The target is CysQ, a 3'(2'),5'-bisphosphate nucleotidase from Rhodobacterales; the sequence used may represent one domain of the protein. Its site combines a largely hydrophobic surface of strands with polar residues in neighboring loops and helices. The binder is a 77-residue minibinder that lays its own strands against this surface. Structures and effects on binding are all computed predictions, not measurements.

Target sequence: MQDLDTIKKAAIEASKIALSYSDKNFKTWDKDAGAGPVTEVDIEIDNFLRTFLLKCEPDYGWLSEETEDNTARLGKSKVFIVDPIDGTRSFIAGDKTWAHSIAVAEKGKPIAAVVYLPRMDLLYTAEIGNGAFLNGEKITVSEVCDLMDAKILAKNRCLKKRIGKMDSQTF

Starting binder sequence: GYSSPLFLLADEDKDRLYISLFEVNEDTGEIEEGIVMAVSEDTISVFSIKPDINADDYDDDELADALLDKIEERANS

Each design is made from, and compared with, the baseline, meaning the best design up to that point. Edits are always in the binder, and every residue numbered above 77 belongs to the target.

Design 1 changes alanine 10 to isoleucine, leucine 17 to arginine and leucine 68 to isoleucine. Ala10, in strand 1, touches target Val141; Leu17, in strand 2, rests against Ile139, Thr140, Val141 and Val144; helical Leu68 has no consistent contact. The design ranks far worse, and no reliable binding mode is predicted. A charge in the hydrophobic patch is a plausible cause, although the edits cannot be separated.

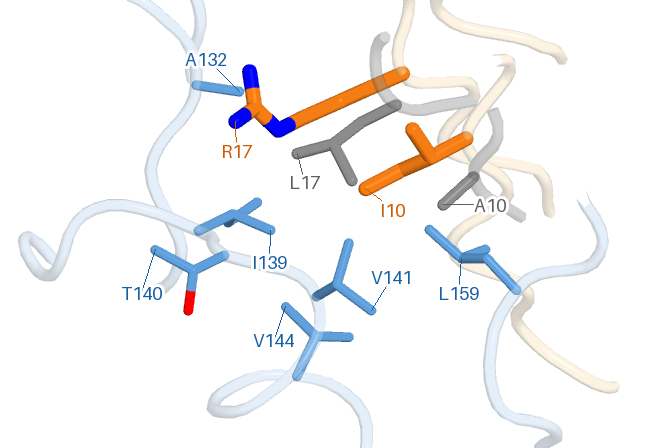
Alanine 10 to isoleucine and leucine 17 to arginine near target Ile139, Val141 and Val144, with old side chains gray, new ones orange and target residues blue. Only one of the repeated predictions is pictured each time, with dashes for its possible hydrogen bonds; the text follows the consensus of the predictions, so the two can differ.

Design 2 changes leucine 6 to methionine, aspartate 13 to glutamate and leucine 17 to serine. Leu6 contacts target Leu117, loop residue Asp13 has no regular partner, and Leu17 covers the patch around Val141. Predicted binding is much weaker, again without a trustworthy placement. Both designs so far put a polar residue at position 17, suggesting that it needs a hydrophobic one.

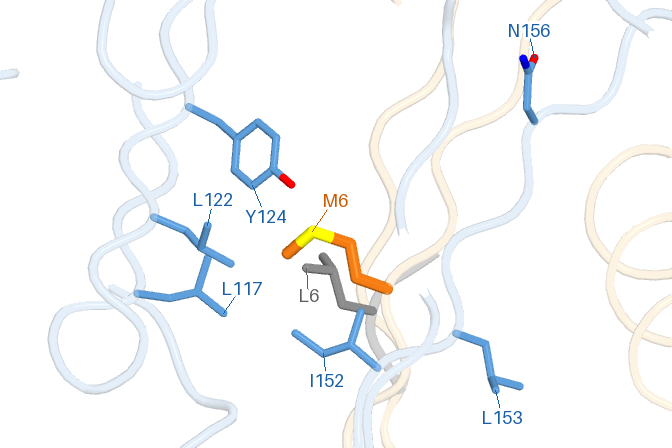
Leucine 6 to methionine near target Leu117, Leu122 and Tyr124.

Design 3 changes aspartate 13 to phenylalanine, at the same uncontacted loop position. The edit is computed to be unfavorable. Phe13 reaches target Cys158, but the binder moves, and strand 1 loses its Tyr2–Arg89 and Leu8–Val144 packing and the Ser4–Thr97 backbone hydrogen bond. These losses apparently outweigh the contacts gained.

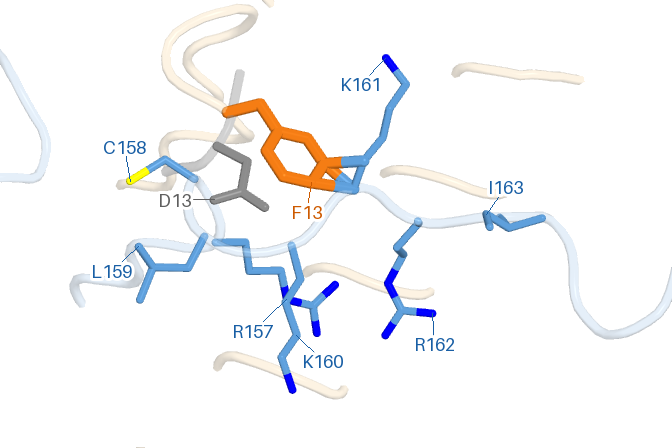
Aspartate 13 to phenylalanine near target Arg157, Cys158 and Leu159.

Design 4 changes leucine 17 to isoleucine, where the leucine meets target Ile139, Thr140, Val141 and Val144. Predicted affinity increases, and this becomes the baseline. Ile17 keeps the same partners as the binder shifts. The contacts do not explain the gain, but isoleucine preserves hydrophobicity, and its β-branched side chain generally suits a strand.

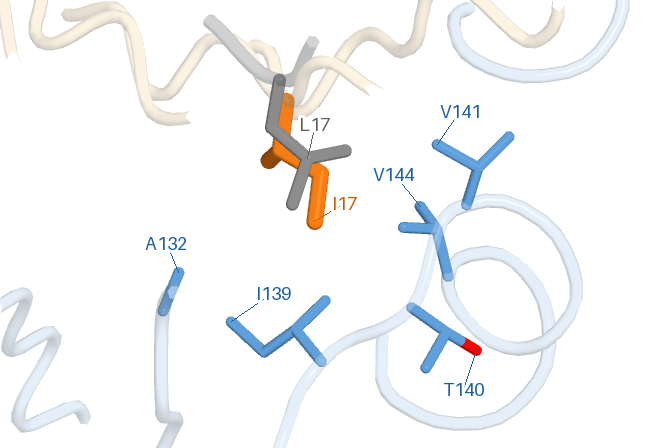
Leucine 17 to isoleucine beside target Ile139, Thr140, Val141 and Val144.

Design 5 changes serine 4 to glycine, aspartate 13 to glutamate and glutamate 32 to aspartate. Ser4 hydrogen-bonds to target Ser90, packs against Thr97 and shares a backbone hydrogen bond with it; Asp13 grazes Gly164; Glu32 lies against Arg89. The ranking is essentially unchanged, and the baseline stands. Gly4 retains only the backbone bond, Glu13 has no partner, and Asp32 forms a salt bridge with Arg89. Gains and losses may cancel, or each may matter little.

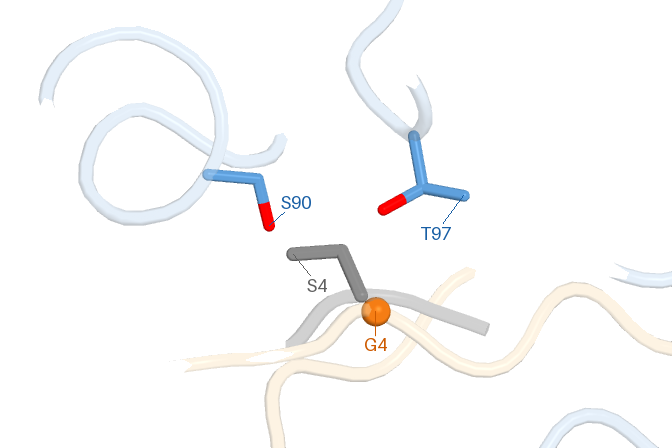
Serine 4 to glycine beside target Ser90 and Thr97.

Design 6 changes leucine 9 to phenylalanine, aspartate 13 to glutamate and aspartate 65 to asparagine. Leu9 has no consistent contact, while Asp13 and helical Asp65 only brush target Gly164 and Arg162, respectively. The combination is computed to be neutral and is not kept. Phe9 reaches Met148, and the other edited residues lose touch with the target. Extra packing at this edge seems to add little.

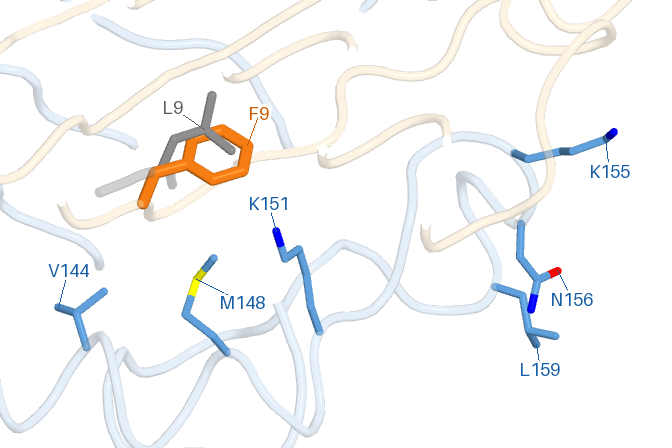
Leucine 9 to phenylalanine near target Val144 and Met148.

Design 7 changes alanine 10 to phenylalanine, aspartate 11 to valine and leucine 68 to methionine. Ala10 packs against target Val141, Asp11 skims it, and Leu68 now contacts Arg162. The design ranks lower. Phe10 and Met68 find no stable partner, and Val11 only grazes Val141 and Val144. The Tyr2–Arg89, Ser4–Thr97 and Leu8–Val144 packing disappears, perhaps because added bulk displaces strand 1.

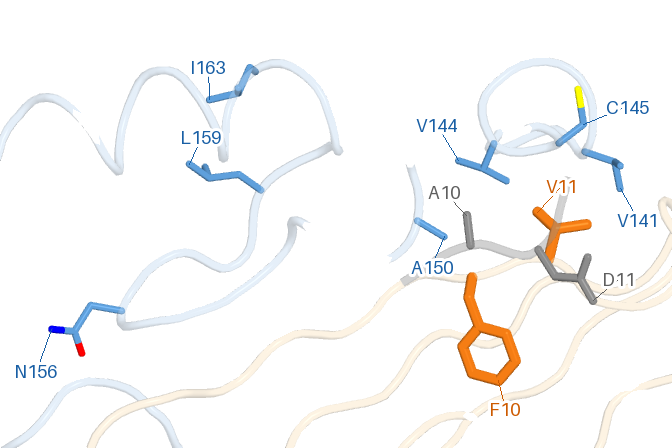
Alanine 10 to phenylalanine and aspartate 11 to valine near target Val141 and Val144.

Design 8 changes leucine 8 to arginine, leucine 21 to phenylalanine and glutamate 23 to aspartate. Leu8 contacts target Val144, and Leu21 contacts Asp86, Thr97 and Trp98. Glu23 lies against Gly87 and Arg89, bonding to the arginine's backbone and forming a salt bridge with its side chain. Predicted affinity decreases. Arg8 makes only glancing contacts, and Phe21 moves to Leu117 and Tyr124. The shorter Asp23 trades the salt bridge for hydrogen bonds to Ser90 and Thr97, close to the like charge of Asp95. Any of these changes could contribute.

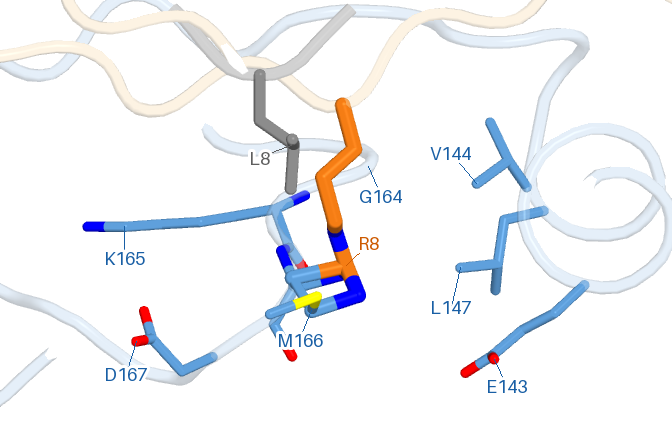
Leucine 8 to arginine near target Val144 and Leu147.

Design 9 changes serine 4 to isoleucine, replacing the residue that hydrogen-bonds with target Ser90 and Thr97. The design ranks worse. Ile4 still touches Thr97 but makes neither bond, and the Glu23–Arg89 salt bridge breaks as binder Leu9 and Asp65 move onto Lys161. Since glycine was tolerated in design 5, bulk is a likelier problem than the missing hydroxyl.

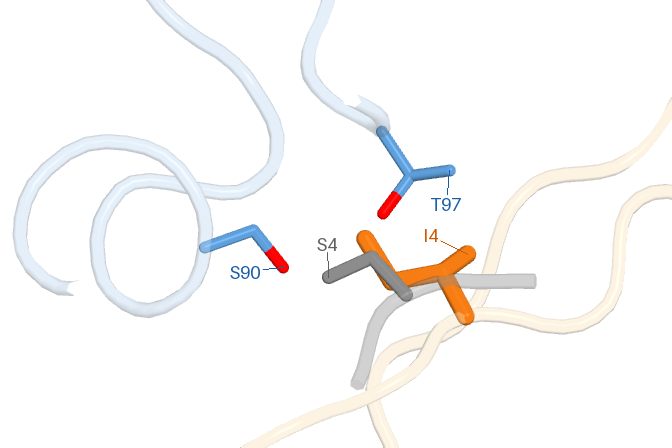
Serine 4 to isoleucine beside target Ser90 and Thr97.

Design 10 changes phenylalanine 7 to isoleucine, alanine 10 to valine and leucine 68 to tyrosine. Phe7 has no regular partner, Ala10 meets target Val141, and Leu68 meets Arg162. The combination is computed to be strongly unfavorable. Ile7 reaches Leu159, Val10 touches Val141 and Val144, and Tyr68 stays on Arg162. Elsewhere, the Leu21–Thr97 contact and a backbone hydrogen bond between binder Glu41 and Gly129 are lost. Every enlargement of Ala10 has accompanied a decline, though always alongside other edits, including one at position 68.

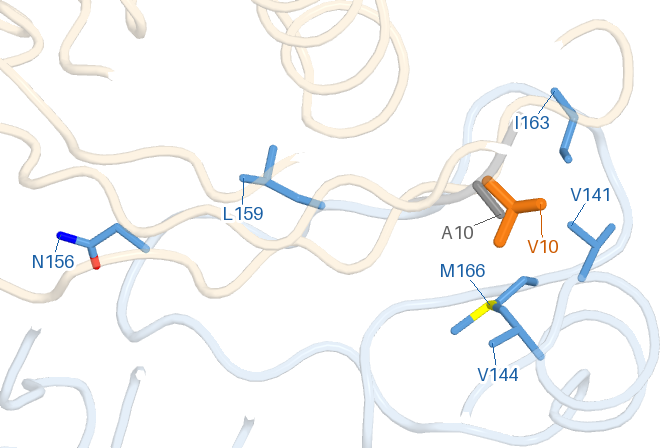
Alanine 10 to valine near target Val141 and Val144.

Design 11 changes aspartate 11 to tryptophan, where the aspartate lightly touches target Val141. Predicted binding is weaker. Trp11 packs against Val141, but Tyr2, Ser4 and Leu8 lose the same packing as in design 7. A better local contact appears to come at the expense of the rest of strand 1.

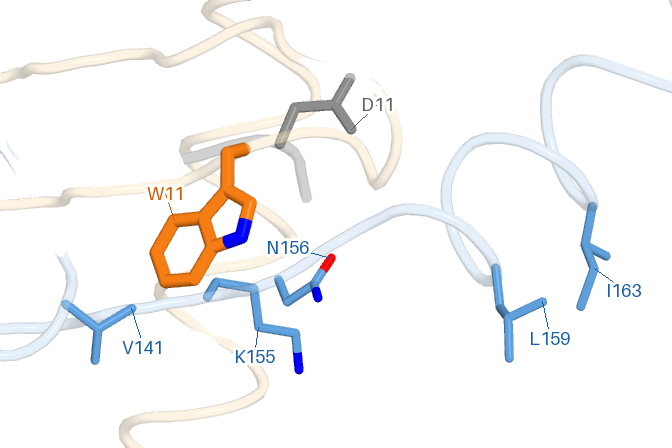
Aspartate 11 to tryptophan near target Val141, Asn156 and Leu159.

Design 12 changes glutamate 12 to alanine, in a loop where the glutamate rests on target Val141. Predicted affinity is about the same, and the edit is dropped. Ala12 scarcely reaches Val141, implying that this contact contributes little.

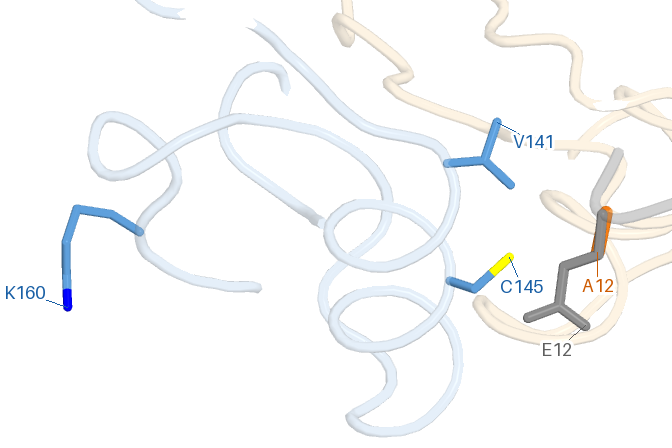
Glutamate 12 to alanine near target Val141 and Cys145.

Design 13 changes isoleucine 35 to serine, in strand 3, where the isoleucine presses against target Asp86. The design ranks far higher and becomes the baseline. Ser35 hydrogen-bonds to Asp86 while the binder stays in place. The likely reason is that a carboxylate previously covered by a nonpolar group now has a hydrogen-bond donor.

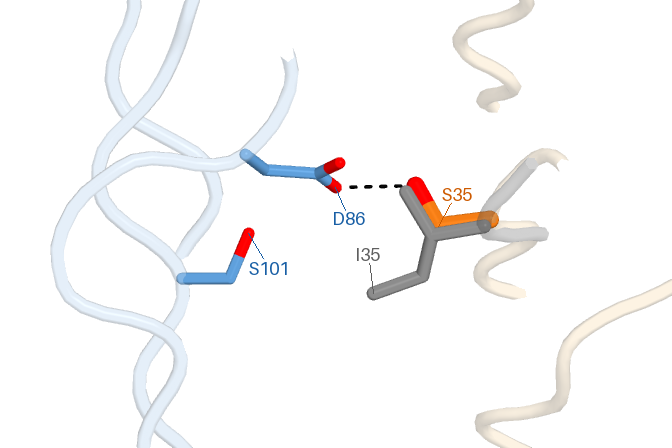
Isoleucine 35 to serine beside target Asp86 and Ser101.

Design 14 changes glutamate 12 to arginine, reversing the charge next to target Val141. Predicted binding is comparable, so the baseline remains. Arg12 contacts both Val141 and Cys145. With acidic, small and basic residues ranking alike, this position appears permissive.

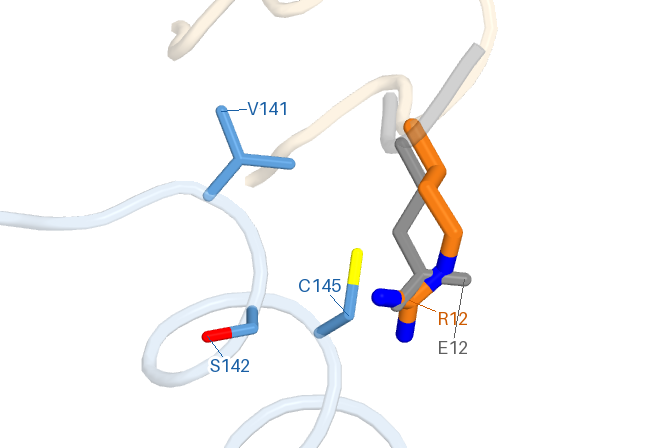
Glutamate 12 to arginine near target Val141, Ser142 and Cys145.

Design 15 changes aspartate 56 to glutamate, in a loop with no consistent target contact. The edit is computed to be neutral and is not retained. Glu56 also stays clear of the target, and contact between binder Val46 and Pro110, gained as the binder shifts, brings no evident benefit.

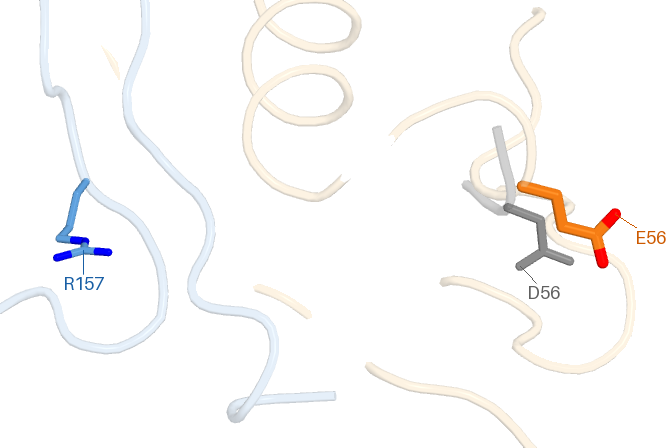
Aspartate 56 to glutamate, shown with target Arg157.

Design 16 changes proline 5 to glutamate, glutamate 41 to lysine and threonine 43 to glutamate. Pro5 has no regular partner; loop residue Glu41 bonds backbone to backbone with target Gly129 and forms a salt bridge with Lys138; Thr43 brushes Ile128. The combination is computed to be favorable, and all three edits enter the baseline. Glu5 contacts Lys155, Lys41 keeps the backbone bond but not the salt bridge, and Glu43 still brushes Ile128. Removing proline may regularize strand 1, but no edit is isolated, and the gain comes despite losses that include the Ser4–Thr97 backbone bond.

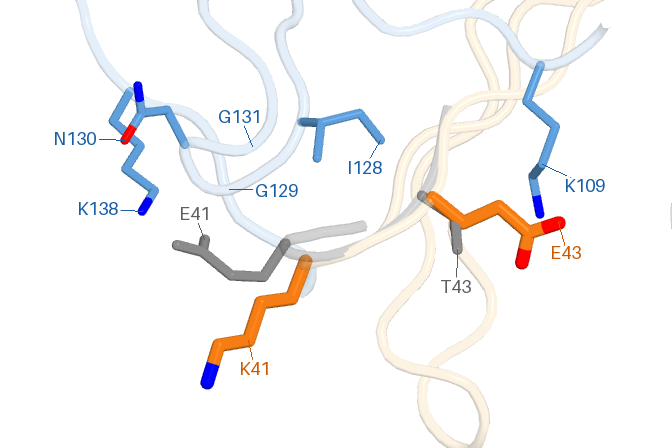
Glutamate 41 to lysine and threonine 43 to glutamate near target Ile128, Gly129 and Lys138.

Design 17 changes valine 39 to alanine, leucine 68 to glutamine and alanine 75 to leucine. Val39, in strand 3, packs against target Ala126, Gly131 and Ala132, while neither helix residue has a stable contact in this baseline. Predicted binding is stronger, and the edits are kept. Ala39 only grazes Ala126 and Ala132, and Gln68 and Leu75 remain off the target. Binder Met37 gains contact with Ala126, while Ile17 leaves Val144. The smaller residue may let strand 3 settle closer, although the helix edits could also contribute.

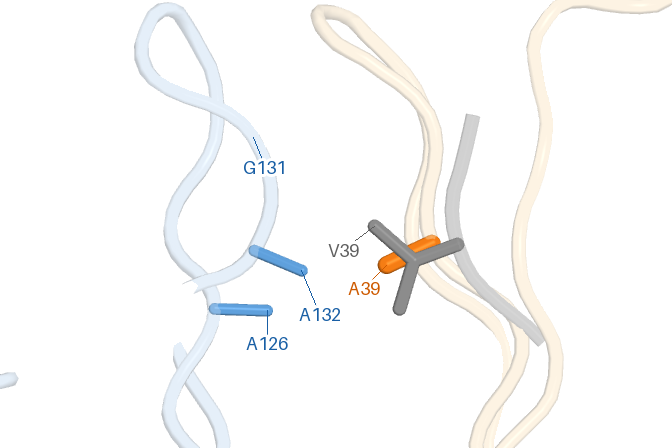
Valine 39 to alanine beside target Ala126, Gly131 and Ala132.

Design 17 is the best overall, ranking far above the starting binder with a confidently predicted interface. It carries Glu5, Ile17, Ser35, Ala39, Lys41, Glu43, Gln68 and Leu75.

Final binder sequence: GYSSELFLLADEDKDRIYISLFEVNEDTGEIEEGSVMAASKDEISVFSIKPDINADDYDDDELADALQDKIEERLNS

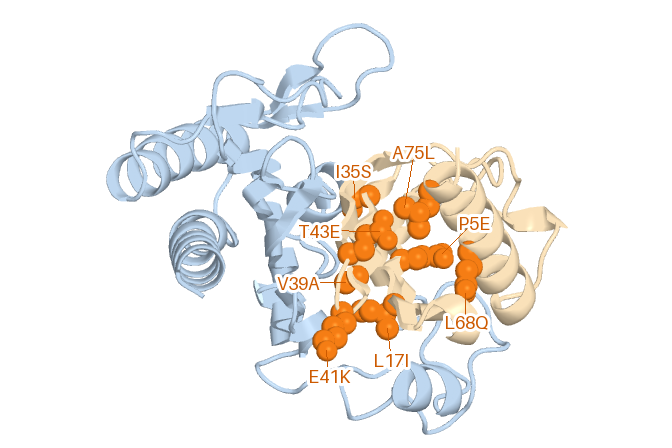
The final complex, with the target pale blue, the binder pale orange and side chains that differ from the start as orange spheres.

For this target, the predictions favor a binder that is hydrophobic across the nonpolar surface and polar where it meets charge. The best-supported choices are a small hydrogen-bond donor at binder position 35, facing target Asp86, and isoleucine at position 17, against Ala132, Ile139 and Val141. The remaining hydrophobic contacts, not tested singly, pair binder Leu6 with Leu117, Leu8 and Ala10 with the Val141–Val144 patch, Ile19 with Tyr124, Met37 with Ala113, Val115 and Ala126, and Ile44 with Pro110, Ile111 and Ala126 to Ile128. At the margins, the better designs keep binder Tyr2 and Glu23 on target Arg89, Leu21 near Asp86 and Thr97, and the backbone of position 41 bonded to Gly129. Small residues appear to suit positions 4 and 10, and possibly 39, whereas position 12 is tolerant. The predictions disfavor large hydrophobic residues at positions 4, 11 and 13, whose contacts come at the cost of others, and, less certainly, polar residues at position 17 or shortening of Glu23.